# Substitutions in a minibinder against a DUF86 protein

The target was a DUF86 domain-containing protein from Hyphomicrobiales, possibly represented here by a single domain. The site was largely helical, with hydrophobic side chains bordered by polar and charged ones.

Target sequence: MAPSPQERVIHIKDAIANIRTLRSQASDDRIKGDPILRAALERFFEIISEASRHVPTEWSIKYAHIPWKQIAGIGNVLRHAYDGVDVDALLNATTTDLDVLEQALDAFLATGSTSSE

Starting minibinder, 74 residues: MDIDDISDEEFAELYEEYKKEFPESAKAAEEFFELLVENGASEAGLESFFTALYYVLSDPRMKSRMRRILERRQ

Predicted complex (target, then binder):
């Protein structure tokens, strides 16, 4: 059963919040050195990318201010480099890229979220 | 969260096996879960974490990668 557009946005916002919780509670070194925390970081980014890839073309055009290509790029890195995922690159993305994405998602929700998929 | 791939009982069995092999990593996971709850993570957010945990518990490539990380921490 496919999620609605609003559910996909909620999933992305939840993943962003969880990344922030992880970063607020564990140092970069601890995240990089713990198998589950590292996998959690990677999964939160995959959730973001997976949700963005299921956005219908009409939706992405309607909300072109959302940086869909940047979001998809994160997922492409994760899918392409399973054993060689650069965790430092993911940690660097948590500084500004997630803020930009969250602002775009907030703008989407503020428009009433009436777009169908 | 892919609820169709795992029951609570199956997940618990996988986790207990992991905990026996990697007790310090299991403790870190439990601590992070408690922090997610304390910080008000949504149910969907907690399911995302359990998906990541399931990835580690069930994927031989992820398990092998995690073992290499743990060995390098030593």
């Amino acid at each position: 059963m496919a999620p609605s557009p609003q559910e996909r946005v909620i999933h992305i916002k939840d993943a962003i919040a969880n990344i922030r919780t992880l970063r607020s509670q564990a140092s970069d070194d601890r995240i990089k050195g713990d198998p589950i925390l590292r996998a959690a970081l990677e999964r939160f980014f995959e959730i973001i990318s997976e949700a963005s890839r299921h956005v219908p073309t009409e939706w992405s055009i309607k909300y072109a201010h959302i940086p869909w290509k940047q979001i998809a790029g994160i997922g492409n890195v994760l899918r392409h480099a399973y054993d060689g995922v650069d965790v430092d690159a993911l940690l660097n993305a948590t500084t500004t890229d997630l803020d930009v994405l969250e602002q775009a998602l907030d703008a989407f929700l503020a428009t009433g979220s009436t777009s169908s998929e | 969260m892919d609820i169709d791939d795992i029951s609570d009982e199956e997940f618990a069995e996988l986790y207990e096996e992991y905990k026996k092999e990697f007790p310090e990593s299991a403790k870190a996971a439990e601590e992070f879960f408690e922090l997610l709850v304390e910080n008000g993570a949504s149910e969907a957010g907690l399911e995302s974490f359990f998906t990541a945990l399931y990835y580690v518990l069930s994927d031989p490539r992820m398990k092998s990668r995690m073992r290499r990380i743990l060995e390098r921490r030593q």

The binder approached mainly through helices 2 and 3, with F32 against the target's T21, L22, L37 and F44. All complexes were modelled, and every binding outcome is a prediction rather than a measurement. Each design was built on, and compared with, the best so far, termed the incumbent. Substitutions always refer to the binder.

## 1. A28E, F49H and L70A

What this variant did to predicted binding, relative to the starting design, was reduce it. A28 in helix 2 had grazed the target's R30, D34 and L37, while in helix 3, F49 had packed against target I36, A40 and F44, and L70 against P35. No reliable complex emerged, and the loss could not be apportioned.

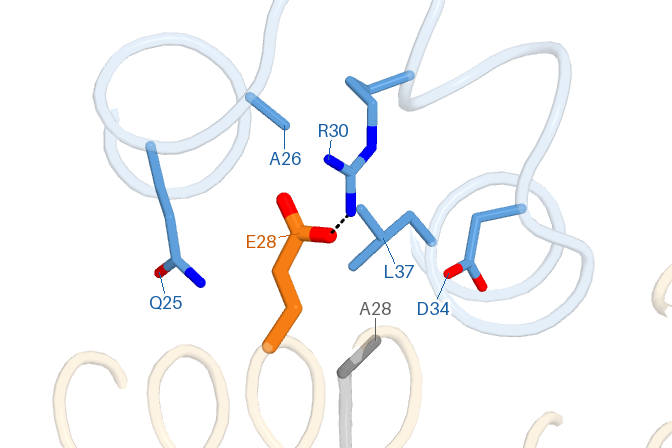
A28E near target Q25, R30, D34 and L37, with the old side chain in gray, the new in orange and target residues in blue. Dashes in these pictures mark polar contacts in a single prediction; the text counts only contacts that most of the models share.

## 2. Y18R, S48T and I69V

This set was predicted to underperform the incumbent by far. Binder Y18 in helix 1 had rested on target I36, and S48 and I69 in helix 3 on target F44 and G33. The variant could not be placed with confidence. Arginine's charge may have suited I36 poorly, but it was not tested alone.

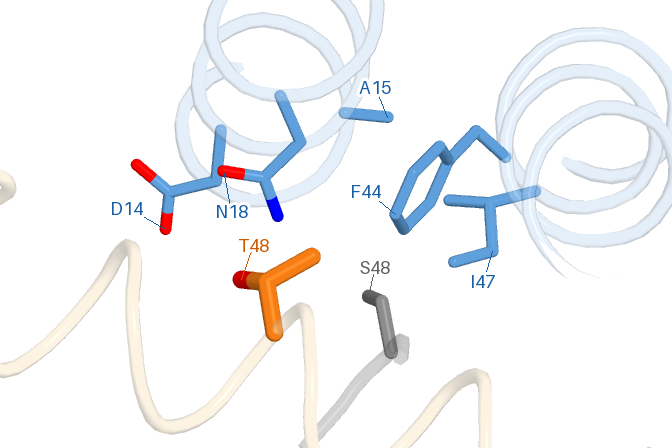
S48T with target D14, N18, F44 and I47.

## 3. F49H

Variant F49H was computed to be affinity-lowering. Even on its own, this substitution left the binding mode uncertain. Histidine is smaller and more polar than phenylalanine, and probably matched the hydrophobic patch of target I36, A40 and F44 less well.

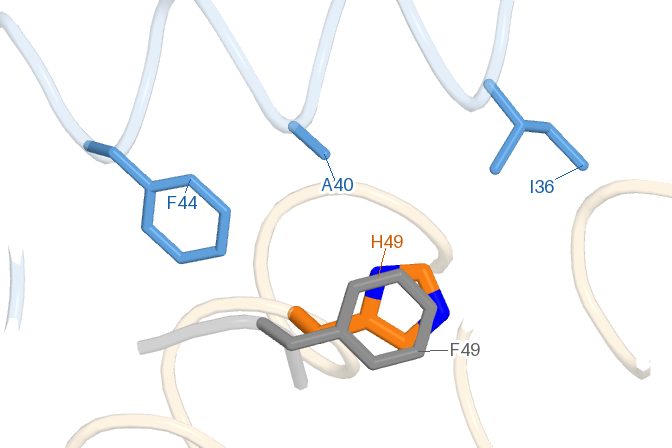
F49H with target I36, A40 and F44.

## 4. L36I

The effect of L36I on predicted binding was to reduce it sharply. Binder L36 in helix 2 had lain against target N18 and T21, whereas its isomer gave no dependable complex. Isoleucine branches closer to the backbone, so shape or helix preference presumably mattered beyond hydrophobicity.

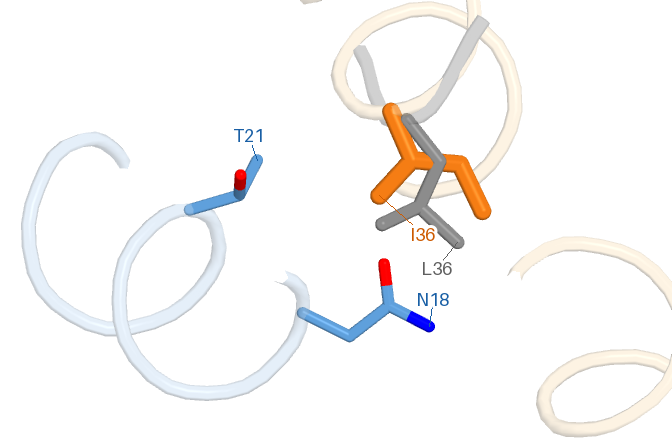
L36I with target N18 and T21.

## 5. L36Y, V56A and R73P

This set was predicted to fall far below the incumbent. Besides replacing L36, it shortened V56, which had touched target I36, and removed the arginine that hydrogen-bonded to the target's G33 backbone. With no trustworthy model, tyrosine's bulk and the lost helix 3 contacts all remained possible causes.

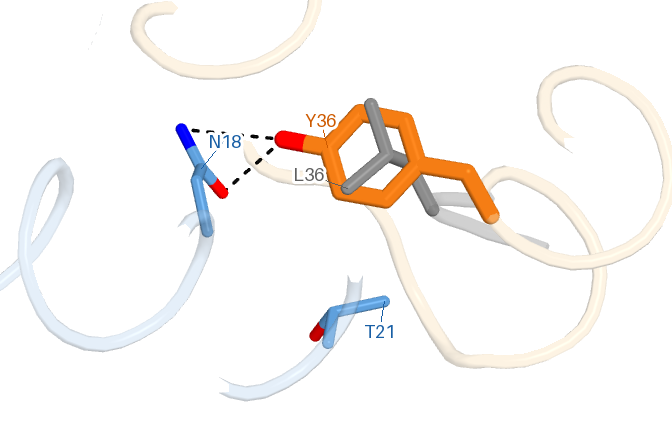
L36Y with target N18 and T21.

## 6. Y18W, S25E and A29E

This variant was computed to be strongly affinity-lowering. Binder Y18 and A29 had packed on target I36, and S25 had brushed target D34, P35 and I36. No convincing arrangement was found. Two helix 2 glutamates near an aspartate and a hydrophobic patch were plausibly unfavorable, as the larger tryptophan may have been.

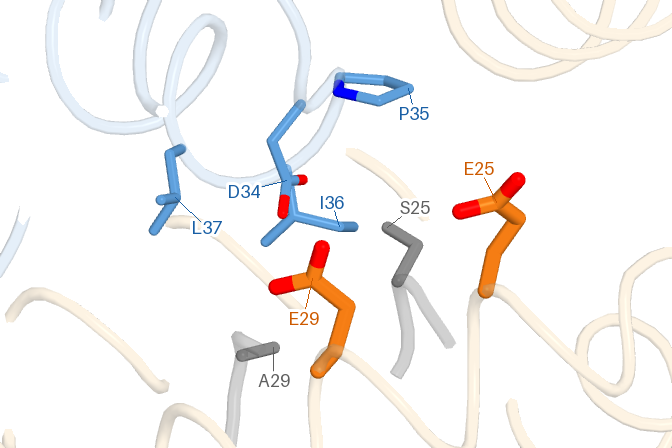
A29E and S25E with target D34, P35, I36 and L37.

## 7. A28G

What A28G did to predicted binding was improve it, making this the new incumbent. Alanine had only skimmed target R30, D34 and L37, and glycine similarly skimmed Q25, R30 and L37. Binder G45 also lost its backbone hydrogen bond to target N18. These contacts did not explain the gain, although removing the methyl group may have let helix 2 settle differently.

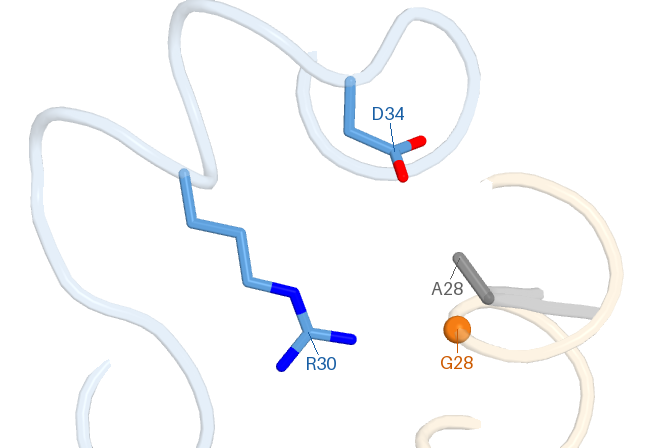
A28G with target R30 and D34.

## 8. L35A and S48D

This pair was predicted to outperform the incumbent and was carried forward. Binder D48 kept serine's contact with target F44, reached I47 and formed a salt bridge with R43. In helix 2, A35 retained target Q25 but gave up T21, and binder F32 lost contact with Q25. The charge pairing was an attractive explanation, though neither substitution was isolated.

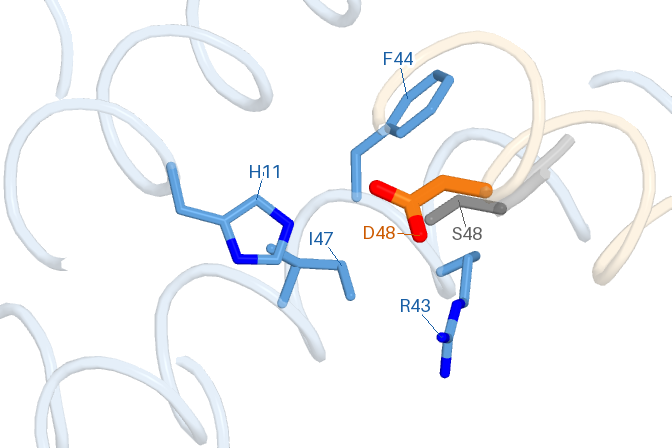
S48D with target H11, R43, F44 and I47.

## 9. A35Q, A52S and L53Y

This variant was computed to be strongly affinity-lowering. A35 had contacted target Q25, while in helix 3, A52 had sat against target A39 and R43, and L53 against I36. All three replacements were larger and more polar, which may have disrupted close packing, but the model was too uncertain to show how.

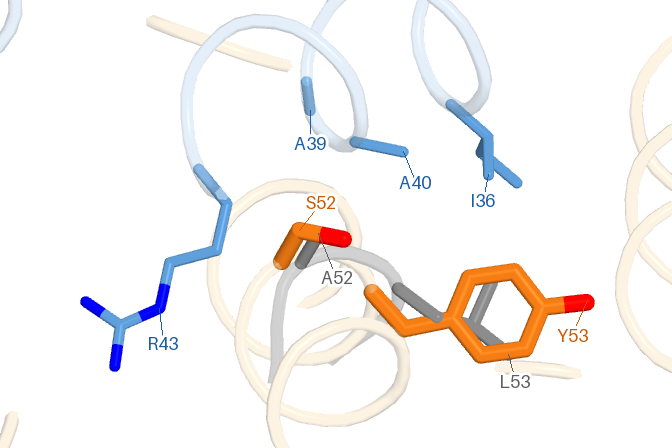
A52S and L53Y with target I36, A39, A40 and R43.

## 10. Y15F

Y15F did essentially nothing to predicted binding and was not retained. Neither ring made a persistent target contact from this helix 1 position, so the hydroxyl appeared dispensable.

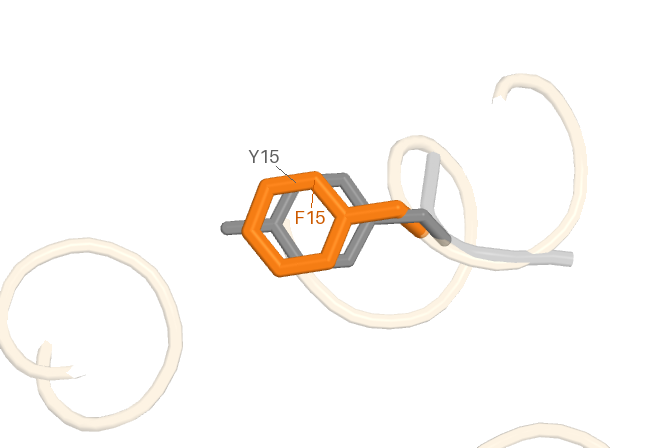
Y15F, with no target residue close enough to be drawn.

## 11. R61L

R61L was predicted to match the incumbent, which stayed in place. Neither arginine nor leucine at this helix 3 position engaged the target consistently. The neighboring binder residue M62 gained contact with target P35, without evident benefit.

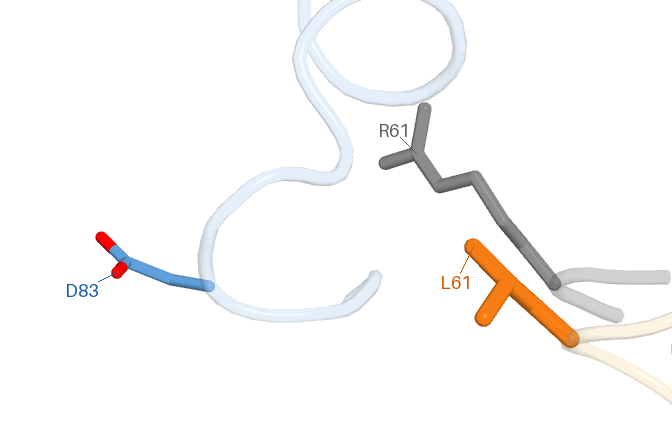
R61L with target D83.

## 12. S42Q and D48V

This variant was computed to be affinity-lowering. In the binder's loop, S42 had hydrogen-bonded to target D14, and Q42 did so through a backbone bond while also packing against it. V48 touched target R43, F44 and I47 but could not form the salt bridge, and binder F49 lost target A40. The result again suggested a role for the carboxylate, with S42Q as a confounder.

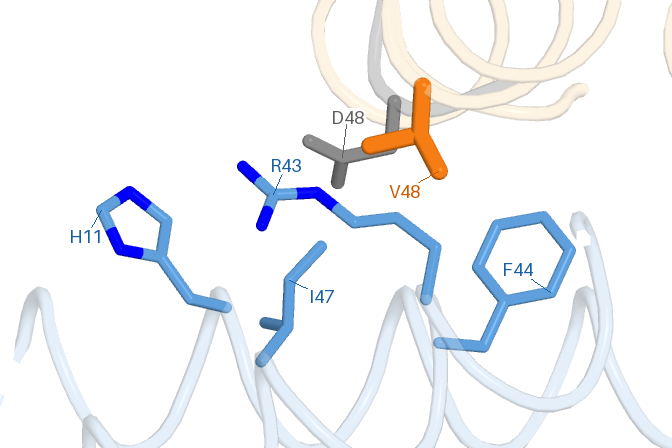
D48V with target H11, R43, F44 and I47.

## 13. A29P and F49W

The effect of this pair on predicted binding was a large reduction. Binder A29 and F49 had both packed on target I36, with F49 also reaching A40, and the variant had no well-defined placement. Proline could have distorted helix 2, and tryptophan could have overfilled the space that phenylalanine occupied.

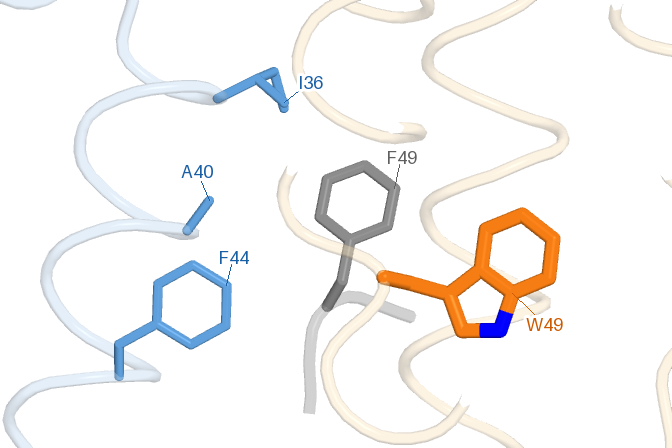
F49W with target I36, A40 and F44.

## 14. R73N

R73N was predicted to stand level with the incumbent and was not adopted. Arginine had packed on target G33, which the shorter asparagine scarcely reached. This contact at the end of helix 3 apparently contributed little.

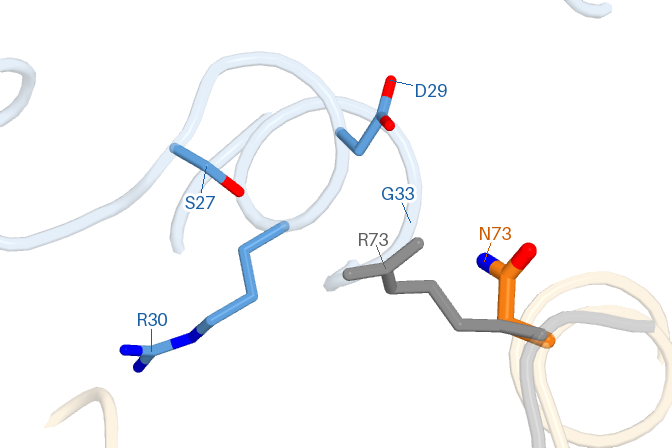
R73N with target S27, D29, R30 and G33.

## 15. Y18F and A29R

This variant was computed to be strongly affinity-lowering. Binder F18 kept target I36 and added P35, while R29 still touched I36, so the contacts did not account for the decline. A long, charged residue may have been costly where alanine had fitted, but the lost tyrosine hydroxyl could not be excluded.

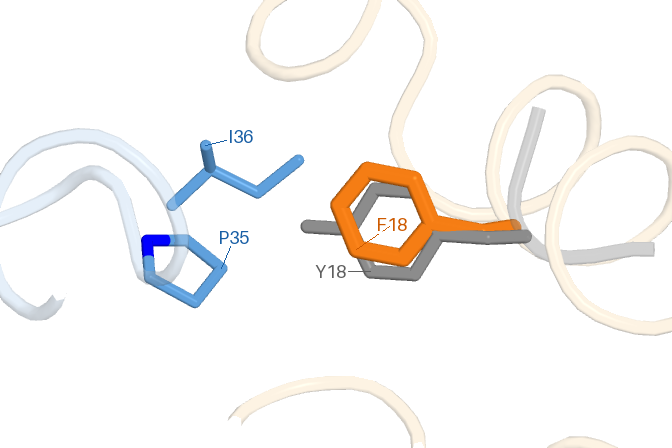
Y18F with target P35 and I36.

## 16. F49M, V56I and L70M

What this set did to predicted binding was reduce it greatly. Binder M49 made only glancing contact with target I36 and A40, and I56 exchanged valine's contacts with target P35 and I36 for A39. M70 kept target P35, and binder R73 regained its hydrogen bond to the G33 backbone. Looser packing around target I36 was a plausible cause, attributable to no single substitution.

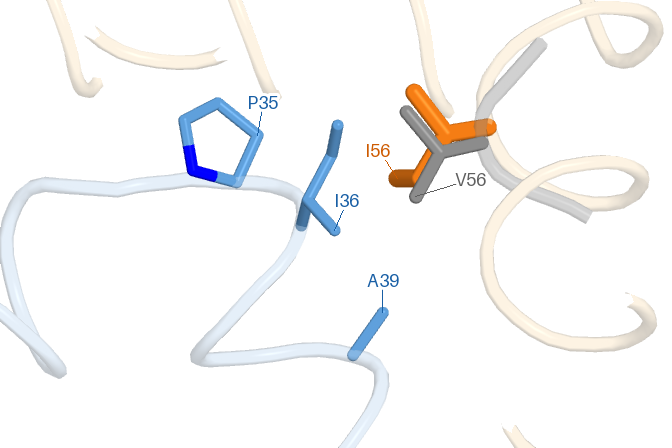
V56I with target P35, I36 and A39.

## 17. S42Y and M66L

This pair was predicted to match the incumbent and was set aside. Binder Y42 packed on target I10 and D14, with a backbone hydrogen bond to the latter. Binder A44 gained contact with target H11, and G45 a backbone bond to D14, while L66 in helix 3 lost methionine's contact with target P35. These changes either offset one another or mattered little.

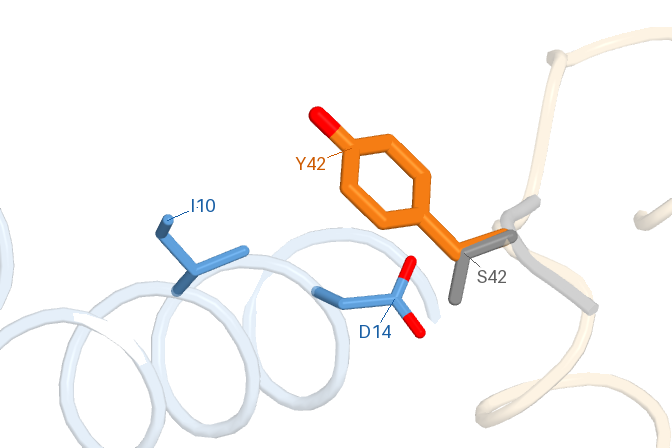
S42Y with target I10 and D14.

## 18. Y15F, A35V and P60H

This variant was computed to be affinity-enhancing and became the incumbent. Binder V35 kept target Q25 and recovered T21, while positions 15 and 60 (helix 3) had no lasting target contact before or after. Binder G45 regained its backbone bond to target N18, and M66 lost target P35. Valine's added packing was a reasonable explanation, since Y15F alone had been neutral, but replacing proline could also have helped the helix.

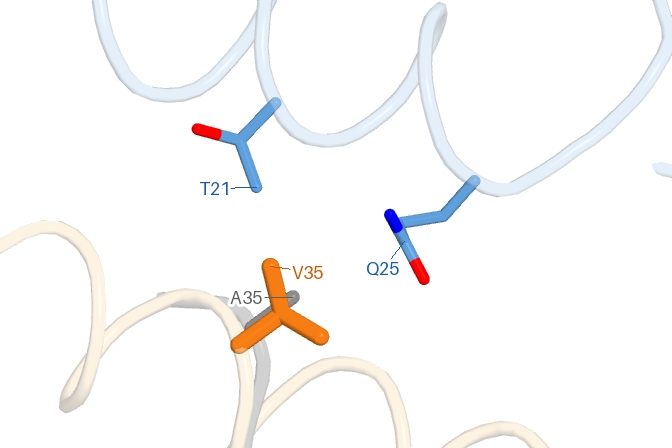
A35V with target T21 and Q25.

## The resulting binder and the target's preferences

The best design overall was design 18, which carried Y15F, A28G, L35V, S48D and P60H relative to the start. Its predicted binding was far better, and its interface was modelled with confidence.

Final sequence: MDIDDISDEEFAELFEEYKKEFPESAKGAEEFFEVLVENGASEAGLEDFFTALYYVLSDHRMKSRMRRILERRQ

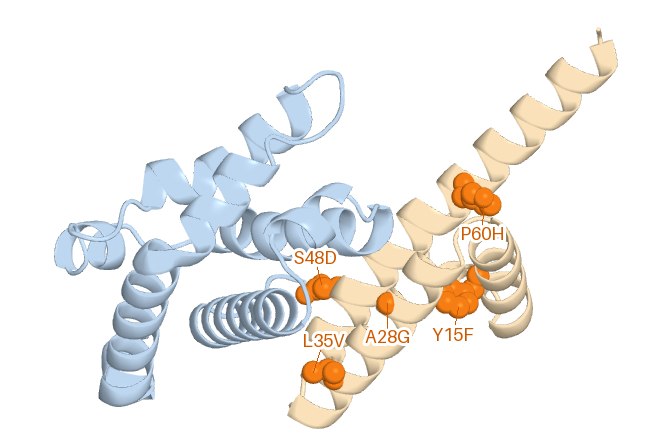
The final complex, with the target in pale blue, the binder in pale orange and side chains that differ from the start as orange spheres.

The predictions favored close hydrophobic packing around target I36, supplied by binder Y18, A29, F49, L53 and V56, with A52 against target A39 and R43. Binder F32, never varied, covered target T21, L22, L37 and F44. Single substitutions supported phenylalanine over histidine at binder position 49, leucine over isoleucine at 36, and glycine over alanine at 28.

Evidence from combined substitutions favored a compact hydrophobic residue at binder position 35 and aspartate at 48, which finally paired with target R43 and hydrogen-bonded to H11. Binder S25, N39 and S42 added hydrogen bonds to target D34, T21 and D14, respectively, while positions 15, 61 and 73 tolerated the changes tried.

The predictions argued against replacing binder F49 or L36 and, less directly, against charge or proline at position 29 and larger, more polar residues at 52 and 53.